# Editing a nanobody against a Sphingomonas VOC domain protein

The target was a VOC domain-containing protein from Sphingomonas, and the sequence used may be just one domain of it.

Target sequence: MAVQLSKPQIDVGMIATDIEHALRFYRDLLGFVEVGEVDLPGICHIRRLQCGETIFRIVVPAAVPDQRAHTGAYDAETGLRYLTLTVTNLAEIVASAQAAGYPVPFPPKELRPGVMSAQIADGQGVTVELMQIEPQP

The binder was a nanobody (VHH) of 117 residues.

Starting sequence: QVQLQESGGGLVEAGGSLRLSCLGSGLGFSRYMFGWFRQAPGKEREFVASISVSGSSTNYADSVKGRFTISRDNAKNTVYLQMSSLKPEDTAVYYCAGVDISDYAVWGQGTQVTVSS

Structure prediction before any mutation:
């Protein structure tokens, strides 16, 4: 008995402490499209971004959490630590991330014929893996 | 699908105390962050206080720090605002609001607080 999805994607939520920092990475660098906002000053600020069919929510509670996510290696602690985007412009995204000062823990590298991979980090505890797979002739 | 109803407003003399309640009906009360807002005649609605899902973190507007305390009782589906050292400038309609993990927000109807000088 497995889930029977009425929407074939997983949506994602991230708790953050700085809405502008998160938007610079997900909206401005990665190009996620802003599709909604809930702003209750003093309670929380929520921005909904869309990547493909996935909704990515950035939630900034006004009552700031005491604990922060680990910003080091994705495998340094348990939990959901990374996301994967399969893209057609991997090298350009990595170059833009480096120019903006974001960590690049794994620079662009061919893992196997026709498959490129890289990792960038949002500076707030999330690693974003980029994959680029060439179409076969 | 939580519905909110405020109560406990009324007329109180400056320096007095009042306790507002916000009763949530419907499923899922415990998954909400809550807050209190107020609106005086001719002014925009302003934030007063907020409380996290667990109740472990709170936030207050500077104008009420040290005088107002927000709390929640999930067993009673109720959020409270304990107001003390009340001033005439605290006169307003007080609203309870909540927001859940799916970014659905709900508002109550408001309760009038009047502080006489």

The site on the target combined strand residues (Ile15, Val38 to Leu40, Ile43, Cys44, Ile46, Arg48, Arg57, Val59 and Pro61) with two loop stretches, Pro41 to Gly42 and Ala62 to Asp66. Numbering runs sequentially along each chain and follows no antibody scheme.

Every structure here was computed, and every outcome rests on a prediction for the interface, with no affinity measured. Each variant was compared with the parent, meaning the best design up to that point.

## 1. G35Y

The binder's Gly35, in CDR1, only grazed the target's Ile43. With tyrosine there, predicted affinity was lower, and the edit was dropped. The variant could not be placed reliably on the target, so its contacts were unknown. Glycine has no side chain, and a plausible reading is that this spot had little room for one.

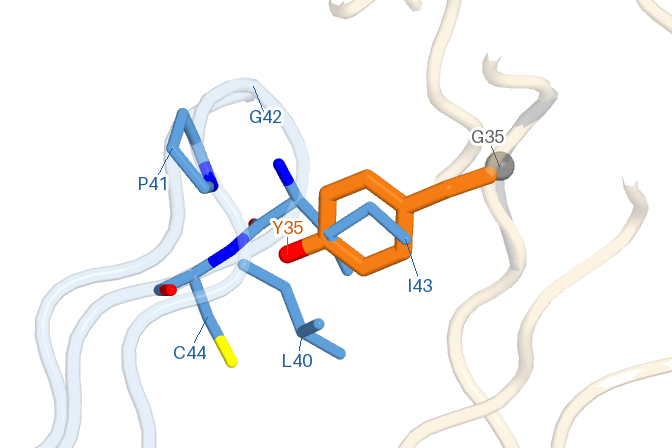
G35Y laid onto the parent's pose near target residues Leu40 to Cys44, with the old side chain in gray, the new one in orange and the target's residues in blue. The close-ups each come from a single predicted structure, whose polar contacts are dashed; the text goes by what most predictions agree on, which may be fewer bonds.

## 2. D103N

In the binder's CDR3, Asp103 lay against the target's Val38, Ile46 and Arg48 and formed salt bridges with Arg48 and Arg57. Changing it to asparagine left predicted affinity about the same, so the parent was kept.

Asparagine has a similar shape but no charge, and cannot form a salt bridge. The binding mode was too uncertain to show why that cost so little.

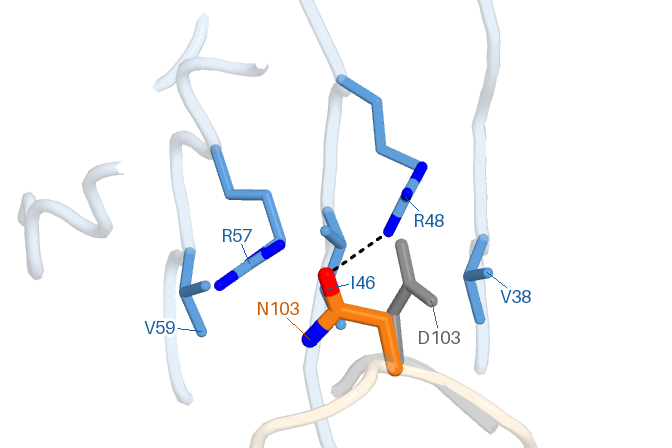
D103N beside the target's Val38, Ile46, Arg48, Arg57 and Val59.

## 3. S52N

Ser52, in the binder's CDR2, made only glancing contact with the target's Ala63. The asparagine variant was expected to bind about as well as the parent and was not taken forward. No dependable pose emerged, but a residue on the fringe of the interface could probably accept a somewhat larger polar group without much consequence.

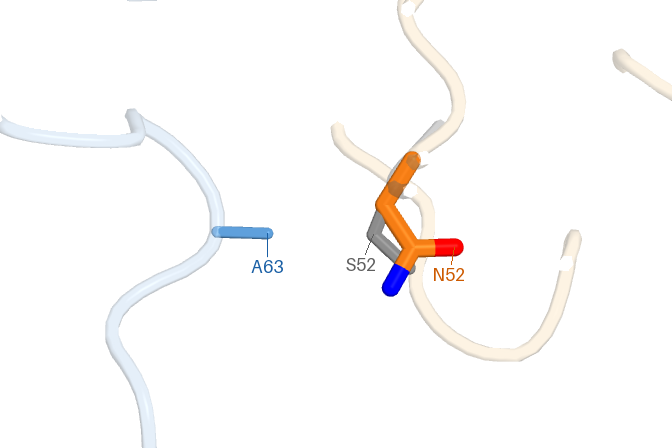
S52N next to the target's Ala63.

## 4. G35P

This edit put proline in place of the binder's Gly35, which brushed the target's Ile43. The result was expected to be a weaker binder and was discarded.

Its contacts could not be read with confidence. Proline adds bulk, restricts the backbone and removes an amide hydrogen, any of which might have disturbed a position suited to glycine.

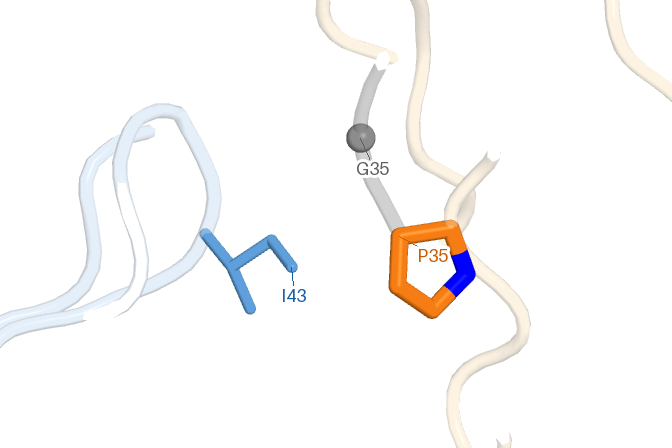
G35P near the target's Ile43.

## 5. A97Y

Ala97, at the base of the binder's CDR3, was also in faint contact with the target's Ile43. Predicted affinity fell when it became tyrosine, and alanine stayed. The model settled on no trustworthy arrangement, so it is only an inference that a large, rigid ring was hard to fit beside Ile43.

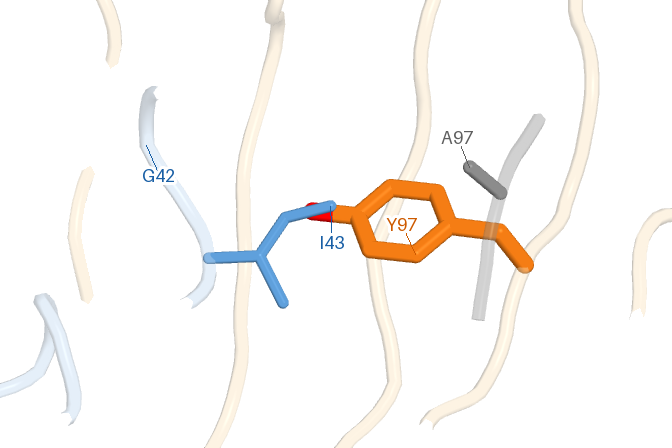
A97Y with the target's Gly42 and Ile43.

## 6. G35W

Here tryptophan replaced the binder's Gly35, at its light contact with the target's Ile43. This variant had lower predicted affinity and was set aside.

Again the pose was uncertain. Tyrosine, proline and tryptophan had now all done worse than glycine, which suggested a tight space or a backbone that needed glycine's freedom.

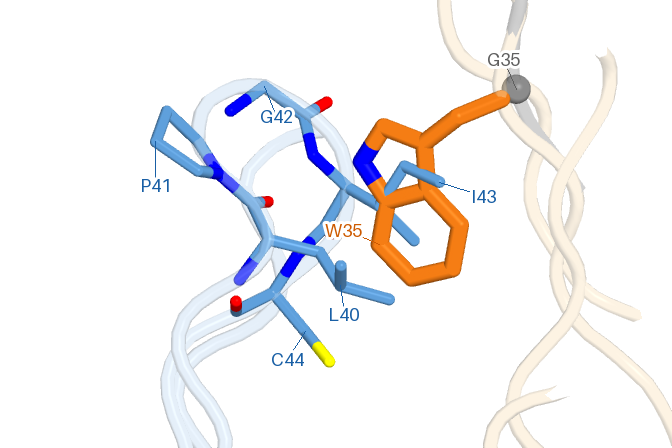
G35W laid onto the parent's pose, alongside target residues Leu40 to Cys44.

## 7. V99F

The binder's Val99, in CDR3, rested on the target's Leu40 and Cys44. Phenylalanine made no real difference to predicted affinity, and the parent stood. There was no reliable pose to inspect. Both side chains are hydrophobic, which may be why the swap was tolerated on this nonpolar surface, but the extra size brought no evident benefit.

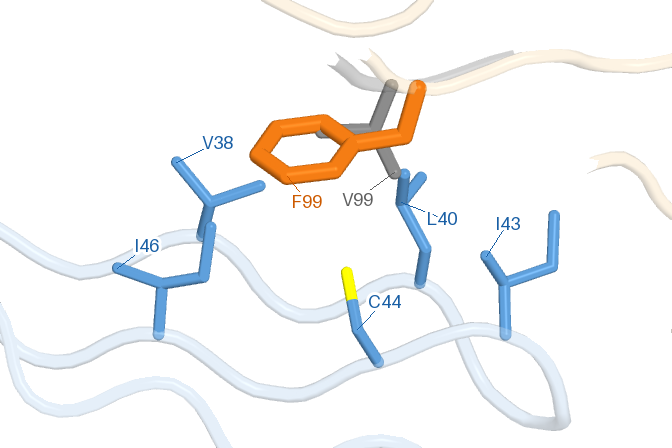
V99F among the target's Val38, Leu40, Ile43, Cys44 and Ile46.

## 8. S52A and A97Q

Two binder residues changed together: Ser52, which skimmed the target's Ala63, and Ala97, which skimmed Ile43. Predicted affinity stayed roughly level, so neither edit was kept.

Ala52 remained just within reach of Ala63, and Gln97 lightly touched Leu40 and Ile43. Elsewhere, the binder's Val99 traded Cys44 for Ile43, while its Asp103 lost contact with Ile46 and the salt bridge to Arg57. Flexible glutamine may have fitted at 97 more easily than tyrosine, though the paired edits could have masked each other.

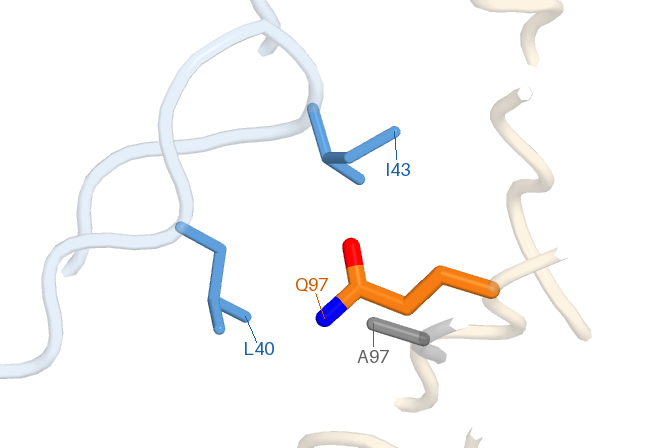
A97Q beside the target's Leu40 and Ile43.

## 9. N59F and V99W

The binder's Asn59, in CDR2, had marginal contact with the target's Gly42 and Ala62, while its Val99 sat against Leu40 and Cys44. With aromatic rings at both positions, the variant was expected to be a weaker binder, and both edits were dropped.

No convincing pose was found. Tryptophan may have been too large at 99, or phenylalanine may have been a poor substitute for the polar residue at 59. The two effects could not be separated.

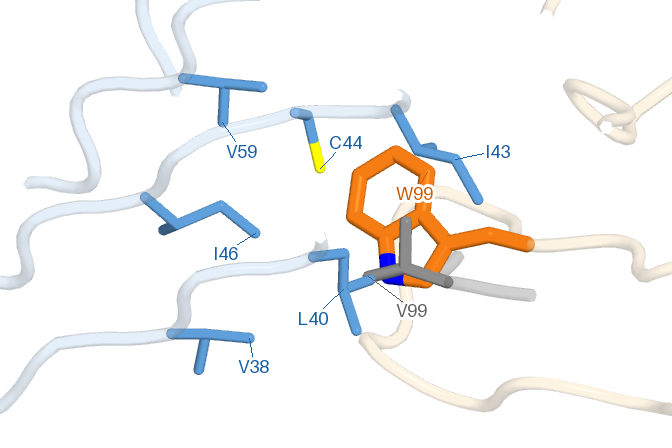
V99W with the target's Val38, Leu40, Ile43, Cys44, Ile46 and Val59.

## 10. F34M

Phe34, in the binder's CDR1, had hardly any contact with the target, just a trace with Ile43. Methionine raised predicted affinity, and this variant became the parent.

Met34 was equally remote from the target, although the binder's Val99 gained contact with Ile43. The edited residue's own contacts did not explain the gain. This position usually faces the nanobody core, so a more flexible side chain may have let the neighbouring loops settle differently.

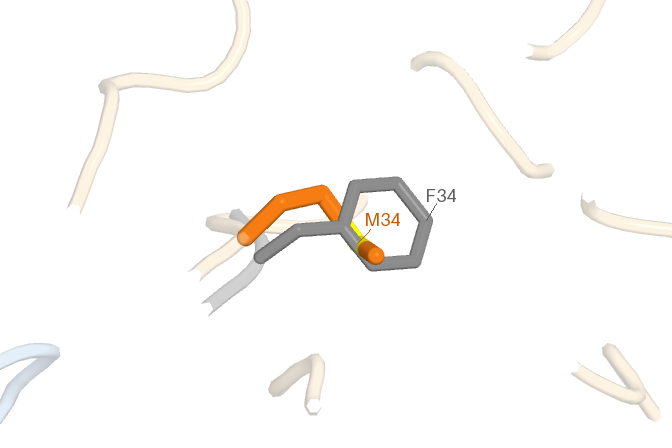
F34M, with no target residue close enough to be drawn.

## 11. M33Y

In the new parent, the binder's Met33 in CDR1 lay against the target's Cys44 and Pro61. The tyrosine variant was expected to be a stronger binder, and the edit was carried forward.

Tyr33 touched the same residues, while the binder's Val99 lost its contact with Ile43. The advantage may therefore have come from a better fit to the same partners: a flat aromatic ring stacks well against proline and has less flexibility to lose than methionine.

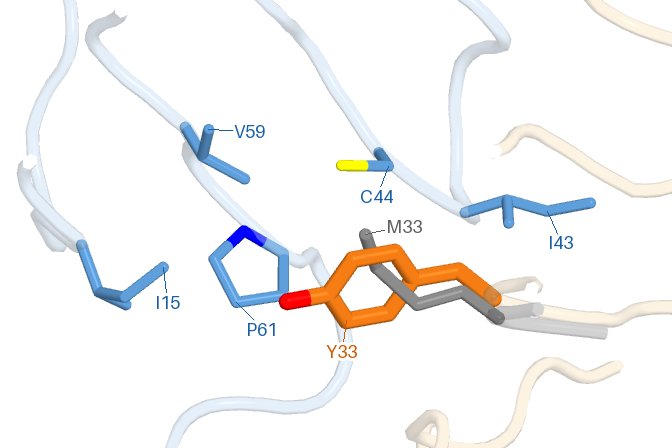
M33Y near the target's Ile15, Ile43, Cys44, Val59 and Pro61.

## 12. Y33L and V53A

This variant changed the binder's Tyr33, seated on the target's Cys44 and Pro61, along with Val53, a CDR2 residue with no consistent target contact. Predicted affinity was far lower, and the parent was retained.

Leu33 contacted Ile43 in place of Cys44 and Pro61, and Ala53 stayed clear of the target. The binder's Asn59 lost the hold it had in the parent, a hydrogen bond to the Gly42 backbone and packing against Ala62 and Ala63. Its Phe47 picked up Pro41 and its Asp103 gained a salt bridge to Arg57, evidently without making up the loss. The binder seemed to have shifted, perhaps because the shorter leucine could not reach Pro61, but V53A may also have contributed.

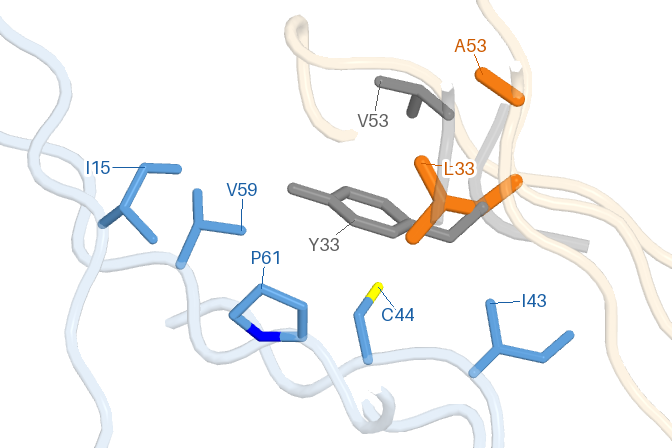
Y33L and V53A, with the target's Ile15, Ile43, Cys44, Val59 and Pro61.

## 13. V99I

By this stage the binder's Val99 was nestled among the target's Val38, Leu40, Cys44 and Ile46. Isoleucine left predicted affinity essentially unchanged, so the parent did not change either. Ile99 met the same residues, and its extra carbon apparently added little to a patch that valine already covered.

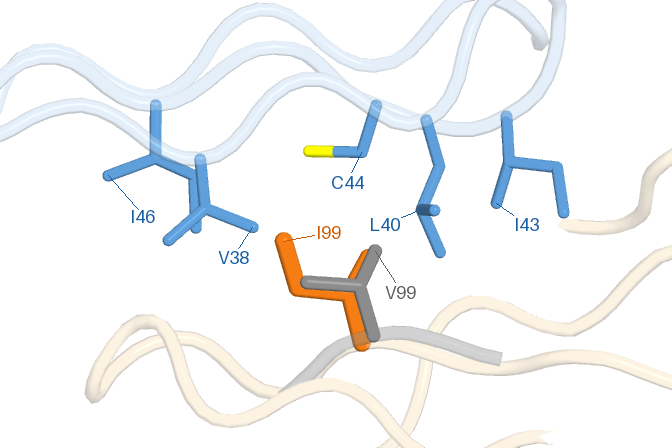
V99I against the target's Val38, Leu40, Ile43, Cys44 and Ile46.

## 14. V99I and A105I

Both edits were in the binder's CDR3. Val99 contacted the target's Val38, Leu40, Cys44 and Ile46, whereas Ala105 only just reached Val38 and Leu40. Together they gave higher predicted affinity, and both entered the parent.

Ile105 made full contact with Val38 and Leu40, and Ile99 kept its partners apart from Cys44. Because V99I alone had been neutral in the same parent, the comparison pointed to A105I, at least with Ile99 beside it. The larger branched side chain probably buried hydrophobic surface that alanine had left exposed.

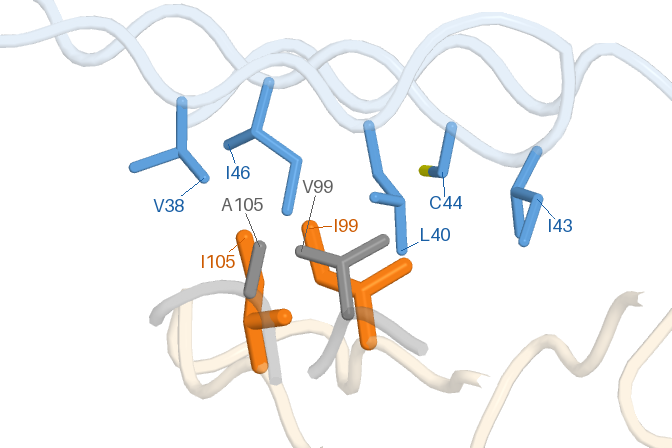
V99I and A105I with the target's Val38, Leu40, Ile43, Cys44 and Ile46.

## 15. G98Y

Gly98, in the binder's CDR3, lay at the edge of contact with the target's Leu40. With tyrosine there, the design was expected to be a much weaker binder, and glycine was kept.

Tyr98 still only grazed Leu40. Meanwhile the binder's Tyr33 came away from Cys44 and Pro61 and its Ser50 from Ile43, although its Phe47 gained Pro41. The ring probably distorted CDR3 or tilted the binder, sacrificing established contacts while adding little of its own.

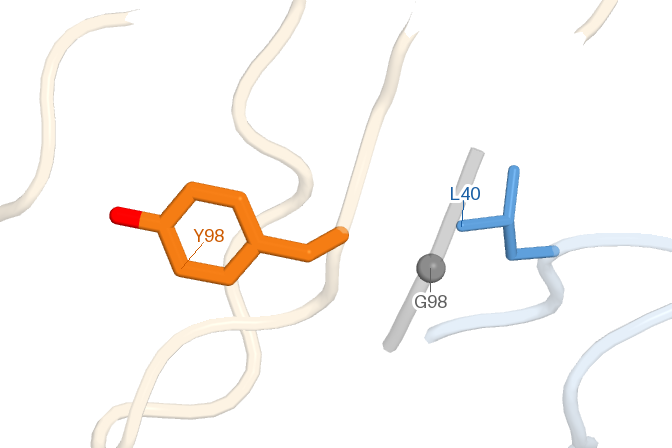
G98Y next to the target's Leu40.

## 16. D103E

In this parent, the binder's Asp103 touched the target's Val38 and formed salt bridges with Arg48 and Arg57. Predicted affinity was higher with glutamate, and the edit was kept.

Glu103 preserved the salt bridges and the Val38 contact, and also lay against Ile46, Arg48 and Arg57. Its extra methylene likely let it pack more closely while still presenting a carboxylate to the arginines. Since uncharged asparagine had been about as good as aspartate in the starting design, reach may have mattered more than charge alone.

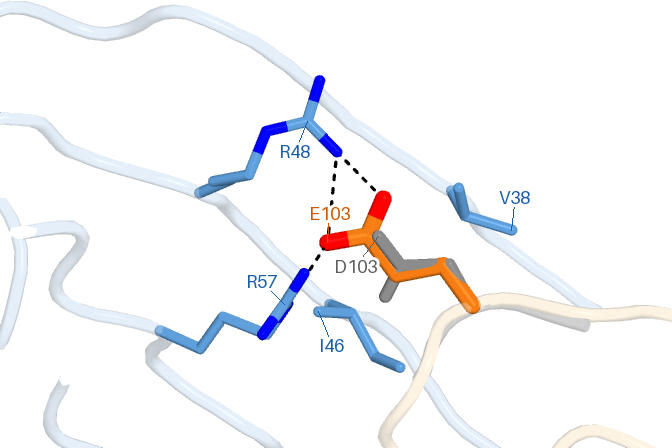
D103E with the target's Val38, Ile46, Arg48 and Arg57.

## The final design

The best design overall was variant 16, carrying M33Y, F34M, V99I, D103E and A105I. It was expected to be a far stronger binder than the starting nanobody, and its interface was modelled with confidence.

Final sequence: QVQLQESGGGLVEAGGSLRLSCLGSGLGFSRYYMGWFRQAPGKEREFVASISVSGSSTNYADSVKGRFTISRDNAKNTVYLQMSSLKPEDTAVYYCAGIDISEYIVWGQGTQVTVSS

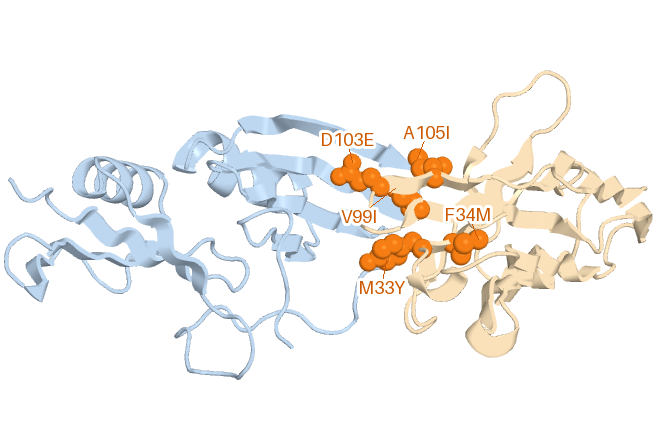
The whole final complex, with the target in pale blue, the binder in pale orange and the side chains that differ from the start as orange spheres.

## What this target wants from a binder

The predictions favored hydrophobic cover for the target's Val38, Leu40 and Ile46, supplied by branched side chains at binder positions 99 and 105. The binder's Phe37 and Trp107 joined in at Leu40, and its Ile101 met Val59. At that patch's edge, glutamate at binder position 103 was preferred for reaching the target's Arg48 and Arg57. Tyrosine was favored at binder position 33, against Cys44 and Pro61, with methionine next door at 34.

The target's loops were held mainly by small polar residues. The binder's Ser50 and Asn59 hydrogen-bonded to the Gly42 backbone, with Phe47 packed alongside, and its Ser57 bonded to the Val64 backbone.

The predictions went against aromatic rings at binder positions 35, 97 and 98, proline at 35, and the pairs N59F with V99W and Y33L with V53A. A faint contact did not by itself mean there was space to fill: enlarging Ala105 was favored, whereas Gly35, Ala97 and Gly98 were best left small.